A nanobody for a Shewanella RNA 2',3'-cyclic phosphodiesterase

The nanobody covers a patch of this enzyme made of neighboring strands, a nonpolar stretch of helix and a lysine-bearing loop. All structures and outcomes here come from a model and remain unverified by experiment.

Target sequence: MQNTTKRLFLGFSVKKTLHCQFIDIQQKLTPYINTEALTVLQPNIHITLGFLGQVKISCIPALLAEVDSLYKPSFELMLSAISWWQKPQIICLQGQANASLLAMASDVAQIAAKFDLYQHSYSYCPHTTLFRQATNLALPQHPIKGLHDKLPIHVSVSQLHLYESCNTTSGVQYDILHSWQLEQDQQTQK

Starting binder sequence: QVQLVESGGGLVQAGGSLRLSCAASGFTYRILALRWYRQAPGKEREWVAAIYVPLELIYYADSVKGRFTISRDNAKNTVYLQMNSLKPEDTAVYYCNVKELDDDDTLHDYWGQGTQVTVSA

Computed backbone of the complex, before any changes:
Amino acid sequence: MQNTTKRLFLGFSVKKTLHCQFIDIQQKLTPYINTEALTVLQPNIHITLGFLGQVKISCIPALLAEVDSLYKPSFELMLSAISWWQKPQIICLQGQANASLLAMASDVAQIAAKFDLYQHSYSYCPHTTLFRQATNLALPQHPIKGLHDKLPIHVSVSQLHLYESCNTTSGVQYDILHSWQLEQDQQTQK
Amino acid sequence: QVQLVESGGGLVQAGGSLRLSCAASGFTYRILALRWYRQAPGKEREWVAAIYVPLELIYYADSVKGRFTISRDNAKNTVYLQMNSLKPEDTAVYYCNVKELDDDDTLHDYWGQGTQVTVSA
Repeated sequence: MQNTTKRLFLGFSVKKTLHCQFIDIQQKLTPYINTEALTVLQPNIHITLGFLGQVKISCIPALLAEVDSLYKPSFELMLSAISWWQKPQIICLQGQANASLLAMASDVAQIAAKFDLYQHSYSYCPHTTLFRQATNLALPQHPIKGLHDKLPIHVSVSQLHLYESCNTTSGVQYDILHSWQLEQDQQTQK
Repeated sequence: QVQLVESGGGLVQAGGSLRLSCAASGFTYRILALRWYRQAPGKEREWVAAIYVPLELIYYADSVKGRFTISRDNAKNTVYLQMNSLKPEDTAVYYCNVKELDDDDTLHDYWGQGTQVTVSA
């Protein structure tokens, strides 16, 4: 009847000016992937910071207060590697987190633990998912023209979002419920 | 062009009431939050109350809880702060704040010019 929880995660959006680069890579990868794999739609392109799982609506105020108090520096990310993560069955572009991003990921994990929320056992690895339900990836041993020469994709990140993951009739949809401006990092200025 | 105009401030005796208004115009995208802040002389700006719009949640700072009520009139694009049982400690310039998310998921923070509230003993 009344919804008592929301399926939430913290993450970063990718600017629309970059979306065509992700779509091009998806198109170039498609011949090498199982036909039933699901291409991530353009509105769902993002970088996850921390998955929170099912969160009671009554807990959201305190969760927001915890995120409000975090140090949240802006950062740059190079998505440079095509990776197939076999267990979750995703194909993604993978980057490496700098110290600031690792600290934010660790802070979110500590908040999740404080609220007895979802915990994962993996080290944080920033990535953008390109395909789900990917049970096969058979790339040639040589670089693919129009694919590997388009990497890395350089992403500048200046906002953090609280996303709700909703199942709809046309697939999964991510709705932004709240946002924070990331700060310029005075200690790590570029 | 986005504009926020606060009104309704003034001088009031302790125990009195005031209603602040923030008329908002020029927004074309998603409003995520509608908030009131205040700044007393010589102090840092502090948060007072918020409406988080997609979450449908309302919050108050402990110092004003039970005395202040934030509300919104969507038809007039106006945010209100009803302030009851006012204390001299509530004396400050009150600022309206709006968080807007544009169609490229860029967050914009907008601030009004502020309205003075003075509570006499």

Numbering runs sequentially along each chain, not by an antibody scheme. Substitutions are always in the binder, and each design is made from and compared with the current lead, initially the starting binder.

What does D105->Q do in CDR3, where the aspartate rests against the target's S13 and I176? Result: Predicted binding is essentially unchanged, and the lead stays. Glutamine keeps both contacts, so the negative charge seems dispensable.

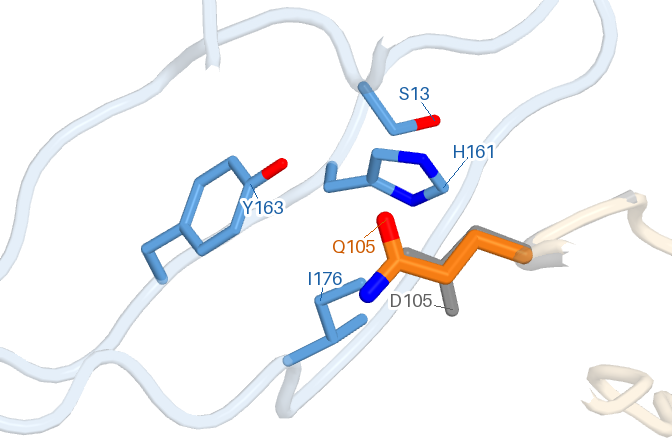
D105->Q near target S13 and I176, with the old side chain gray, the new one orange and target residues blue. The close-ups each come from a single predicted structure, whose polar contacts are dashed; the description keeps to bonds found in a majority of the models.

How do Y52->T, L57->F and D104->Y fare together? In CDR2, Y52 touches target L64 and H178, and L57 touches target I60 and P61. In CDR3, D104 lies against target K15 and K16, hydrogen bonding to the K16 backbone. Result: Predicted binding is greatly reduced. The model cannot place the binder reliably, and no single substitution can be blamed.

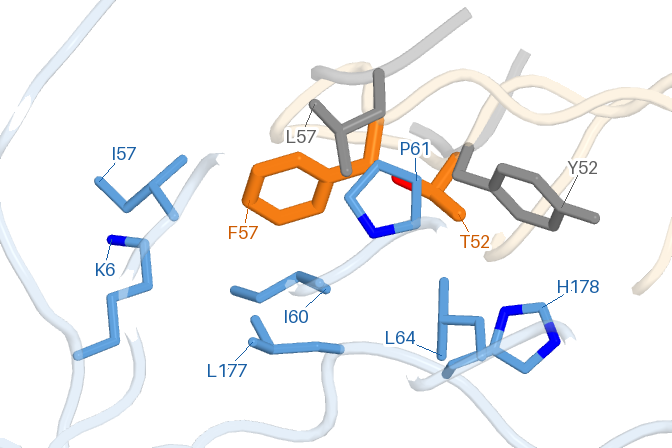
Y52->T and L57->F near target I60, P61, L64 and H178.

What follows from L55->S, at a CDR2 leucine touching target I60 and L177? Result: This design has sharply reduced predicted binding, with no dependable docked position. Small, polar serine probably cannot replace leucine's contact with these nonpolar side chains.

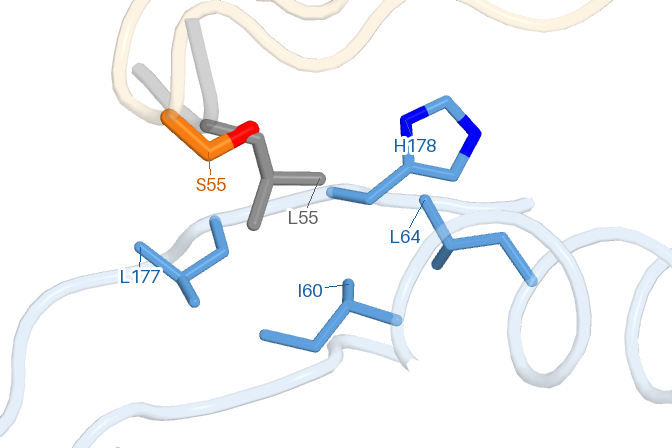
L55->S near target I60 and L177.

What about L32->F, L101->N and L107->Q? L32 in CDR1 meets target H178 and S179. In CDR3, L101 meets target I176, and L107 spans target Q159, S179, W180 and Q181. Result: Predicted binding is much reduced, and the binder's placement is uncertain. Crowding at 32 or lost nonpolar contact at the other two positions could be responsible.

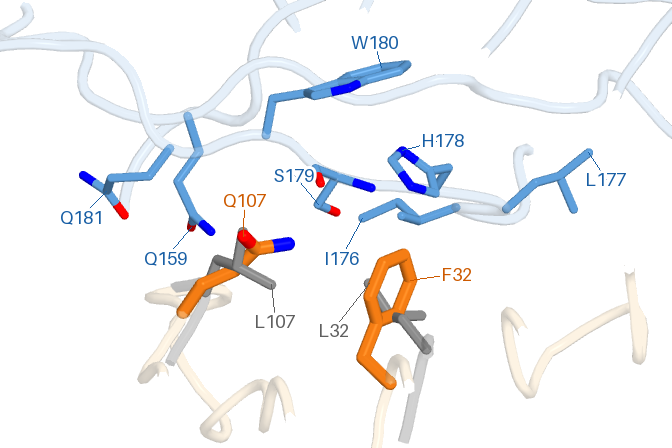
L32->F and L107->Q beside target Q159 and H178 through Q181.

What happens with Y59->F, T106->W and L107->H? Y59 in CDR2 touches target P61, T106 in CDR3 hydrogen bonds to target K15, and L107 lies across the strands. Result: The combination greatly reduces predicted binding, leaving no trustworthy complex. Bulky tryptophan may disrupt the bond to K15, but its effect cannot be separated from the others.

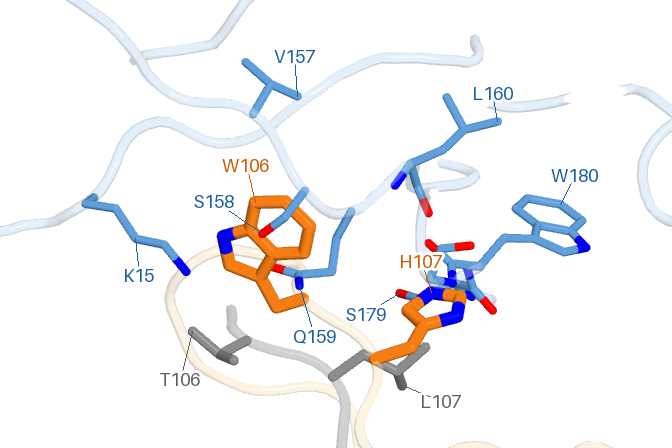
T106->W and L107->H, overlaid on the earlier design's pose, near target K15, Q159 and W180.

How does D105->N affect the spot where aspartate meets target S13 and I176? Result: Predicted binding is improved, and this design becomes the current lead. Asparagine keeps both contacts, while the binder's D103 gains a salt bridge with target K16. Since neutral glutamine brought no gain, the benefit probably depends on asparagine's shorter length as well as its neutrality.

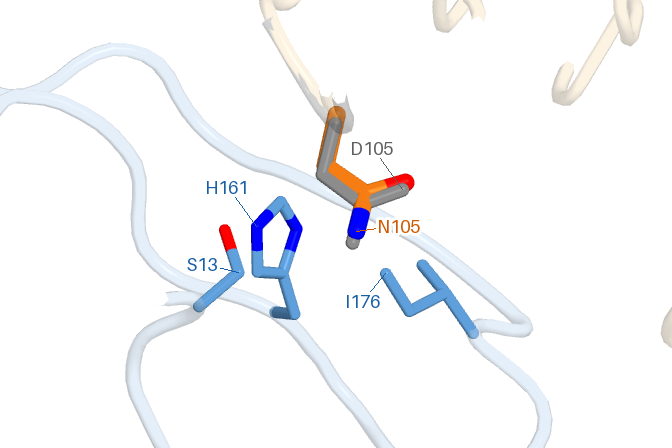
D105->N near target S13, H161 and I176.

What does D104->T do to an aspartate that contacts target K15 and K16 and bonds to the K16 backbone? Result: Predicted binding is reduced. Threonine only grazes K16, and the binder loses the D103 salt bridge, L57's contact with target I60 and N105's with target S13. New contacts, including a salt bridge from binder R35 to target D68, do not compensate. Aspartate likely suits the positively charged lysines better.

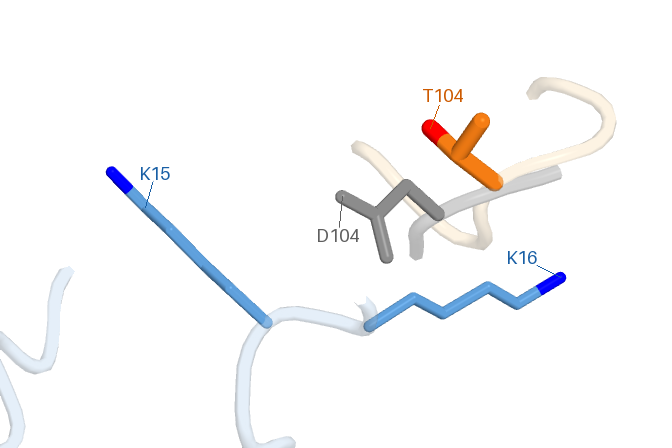
D104->T beside target K15 and K16.

What comes of Y52->L, T106->S and L107->H? The original residues respectively meet target L64 and H178, bond to target K15, and cover target Q159 and S179 through Q181. Result: There is a large reduction in predicted binding. L52 loses L64, S106 loses the K15 bond, and H107 loses W180. Binder L32 and K99 also lose strand contact. New backbone hydrogen bonds from binder H107 and N105 apparently cannot offset these losses.

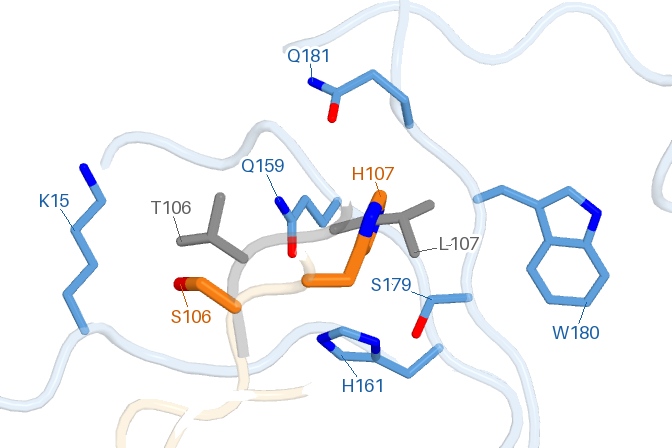
T106->S and L107->H near target K15, Q159 and W180.

How do L55->Q, L57->W and N105->Q play out? Both leucines touch target I60, with L55 also reaching L177 and L57 reaching P61, while N105 meets target S13 and I176. Result: Predicted binding is strongly reduced, and the model settles on no reliable arrangement. A polar residue at 55 is a plausible cause, as with serine, though the other substitutions may contribute.

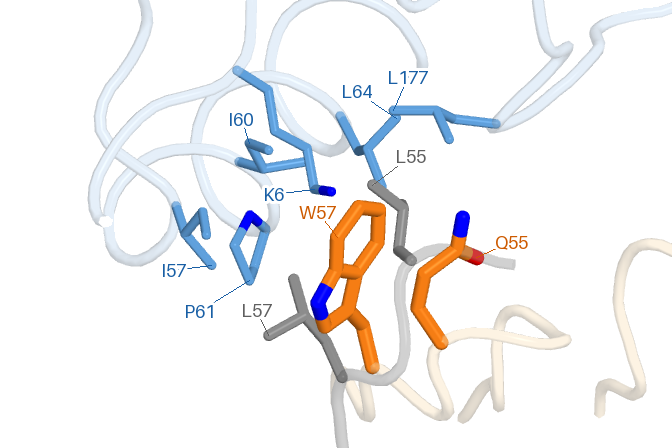
L55->Q and L57->W near target I60, P61 and L177.

What is the effect of L34->I, I58->T and K99->D? L34 in CDR1 and I58 in CDR2 make no lasting target contact. K99 in CDR3 touches target H178 and hydrogen bonds to the S179 backbone. Result: Together they improve predicted binding, and all three are carried into the new lead. I34 and T58 still lack steady contact, and D99 only brushes S179. The contacts do not explain the gain, and no one substitution can be credited.

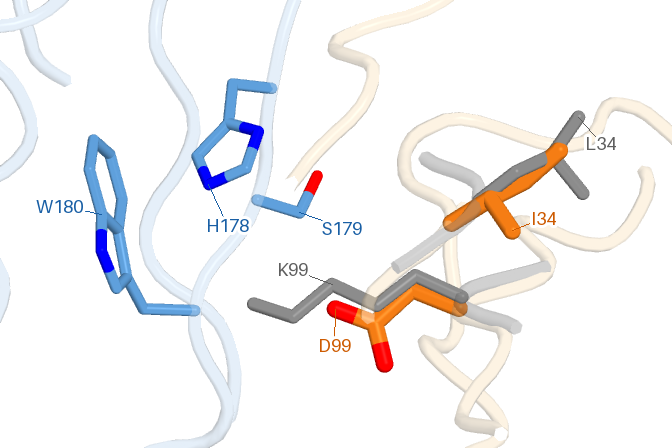
L34->I and K99->D, with target H178, S179 and W180.

What does D99->S do, given aspartate's faint contact with target S179? Result: Predicted binding stays about the same, so the lead keeps D99. Serine makes no steady contact, suggesting that the preceding gain does not require a negative charge here.

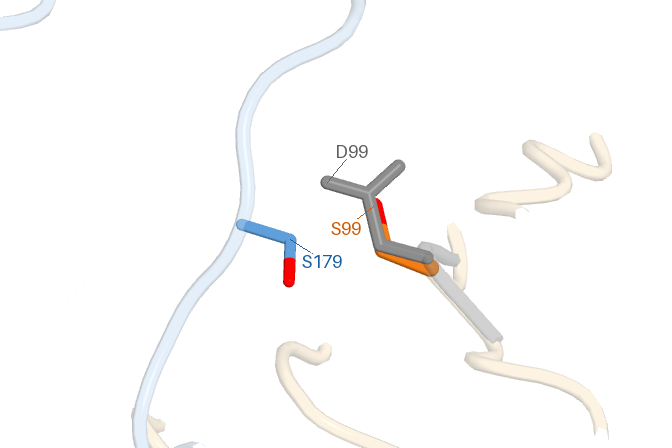
D99->S near target S179.

What about D103->E, at a CDR3 residue holding target K16 through a backbone hydrogen bond and a salt bridge? Result: The substitution reduces predicted binding. The hydrogen bond survives, but the salt bridge goes, as does binder L57's contact with target I57. Glutamate's extra carbon probably misplaces the charge.

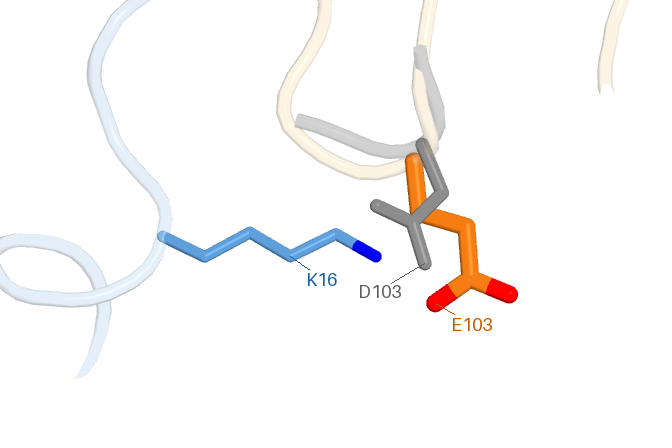
D103->E beside target K16.

How do R30->I, P54->Y and N105->Q combine? R30 in CDR1 grazes target I176, P54 in CDR2 rests on target L177, and N105 meets target S13 and I176. Result: Predicted binding is markedly reduced. I30 has no steady contact, while Y54 and Q105 keep their partners and Q105 adds a backbone hydrogen bond to S13. Binder L32, L55 and L57 lose contact with target S179, K6 and I57 respectively. Replacing proline may reshape CDR2, but that effect is not isolated.

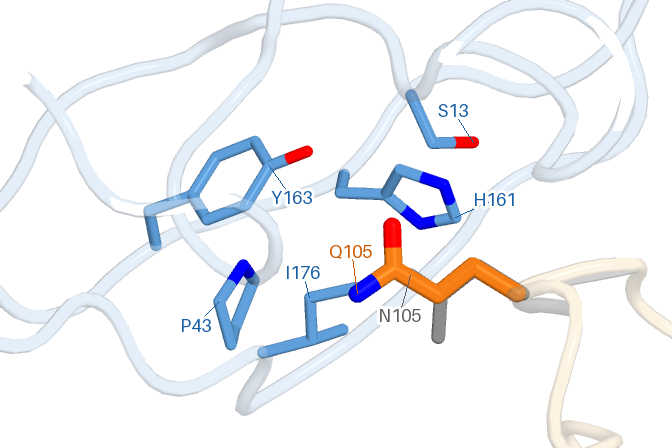
N105->Q near target S13, H161 and I176.

What happens with D104->F, at the aspartate nestled against target K15 and K16? Result: Predicted binding is greatly reduced. Phenylalanine touches K16 but loses the hydrogen bond. Binder D103 loses both bonds to K16 and T106 its bond to K15, although L107 gains a backbone bond to target Q159. As the threonine design also suggests, D104 seems to organize this polar network.

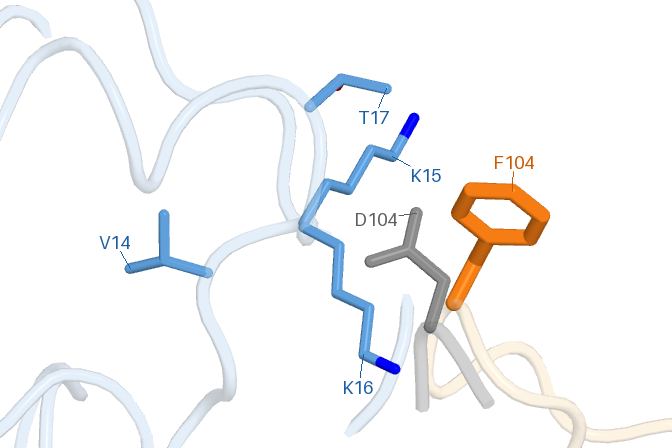
D104->F beside target K15 and K16.

What does L32->F do alone, where leucine rests on target H178 and S179? Result: It severely reduces predicted binding, and no credible placement emerges. The ring is probably too bulky, which could also account for the outcome of the earlier combination containing it.

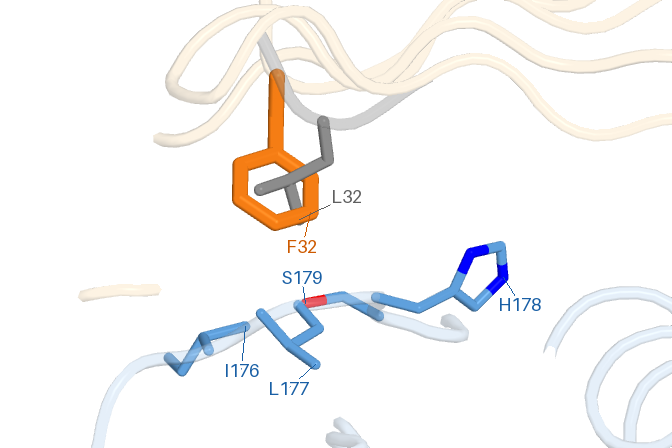
L32->F near target H178 and S179.

The best design overall carries L34->I, I58->T, K99->D and D105->N. Its predicted binding is greatly improved over the start, and its interface is modelled with confidence.

Final binder sequence: QVQLVESGGGLVQAGGSLRLSCAASGFTYRILAIRWYRQAPGKEREWVAAIYVPLELTYYADSVKGRFTISRDNAKNTVYLQMNSLKPEDTAVYYCNVDELDDDNTLHDYWGQGTQVTVSA

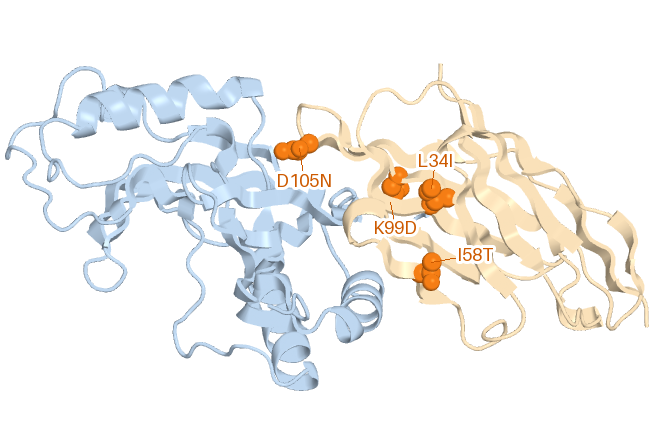
The final complex, with the target pale blue, the binder pale orange and side chains that differ from the start as orange spheres.

The predictions favor a binder that pairs nonpolar contact with a precise polar fit. They favor leucine at binder 55, against target I60 and L177, and at binder 32, against target H178 and S179. Binder Y52, P54, L57, Y59, L101 and L107 complete the cover of the helix and strands, though these were changed only in groups, so their individual needs are less certain.

Around target K15 and K16, the predictions favor short acidic side chains at binder 103 and 104, with T106 supplying a hydrogen bond. They prefer asparagine at binder 105, beside target S13 and I176, and accept aspartate or serine at 99. They argue against a polar residue at 55, an aromatic ring at 32 or 104, and a longer acid at 103.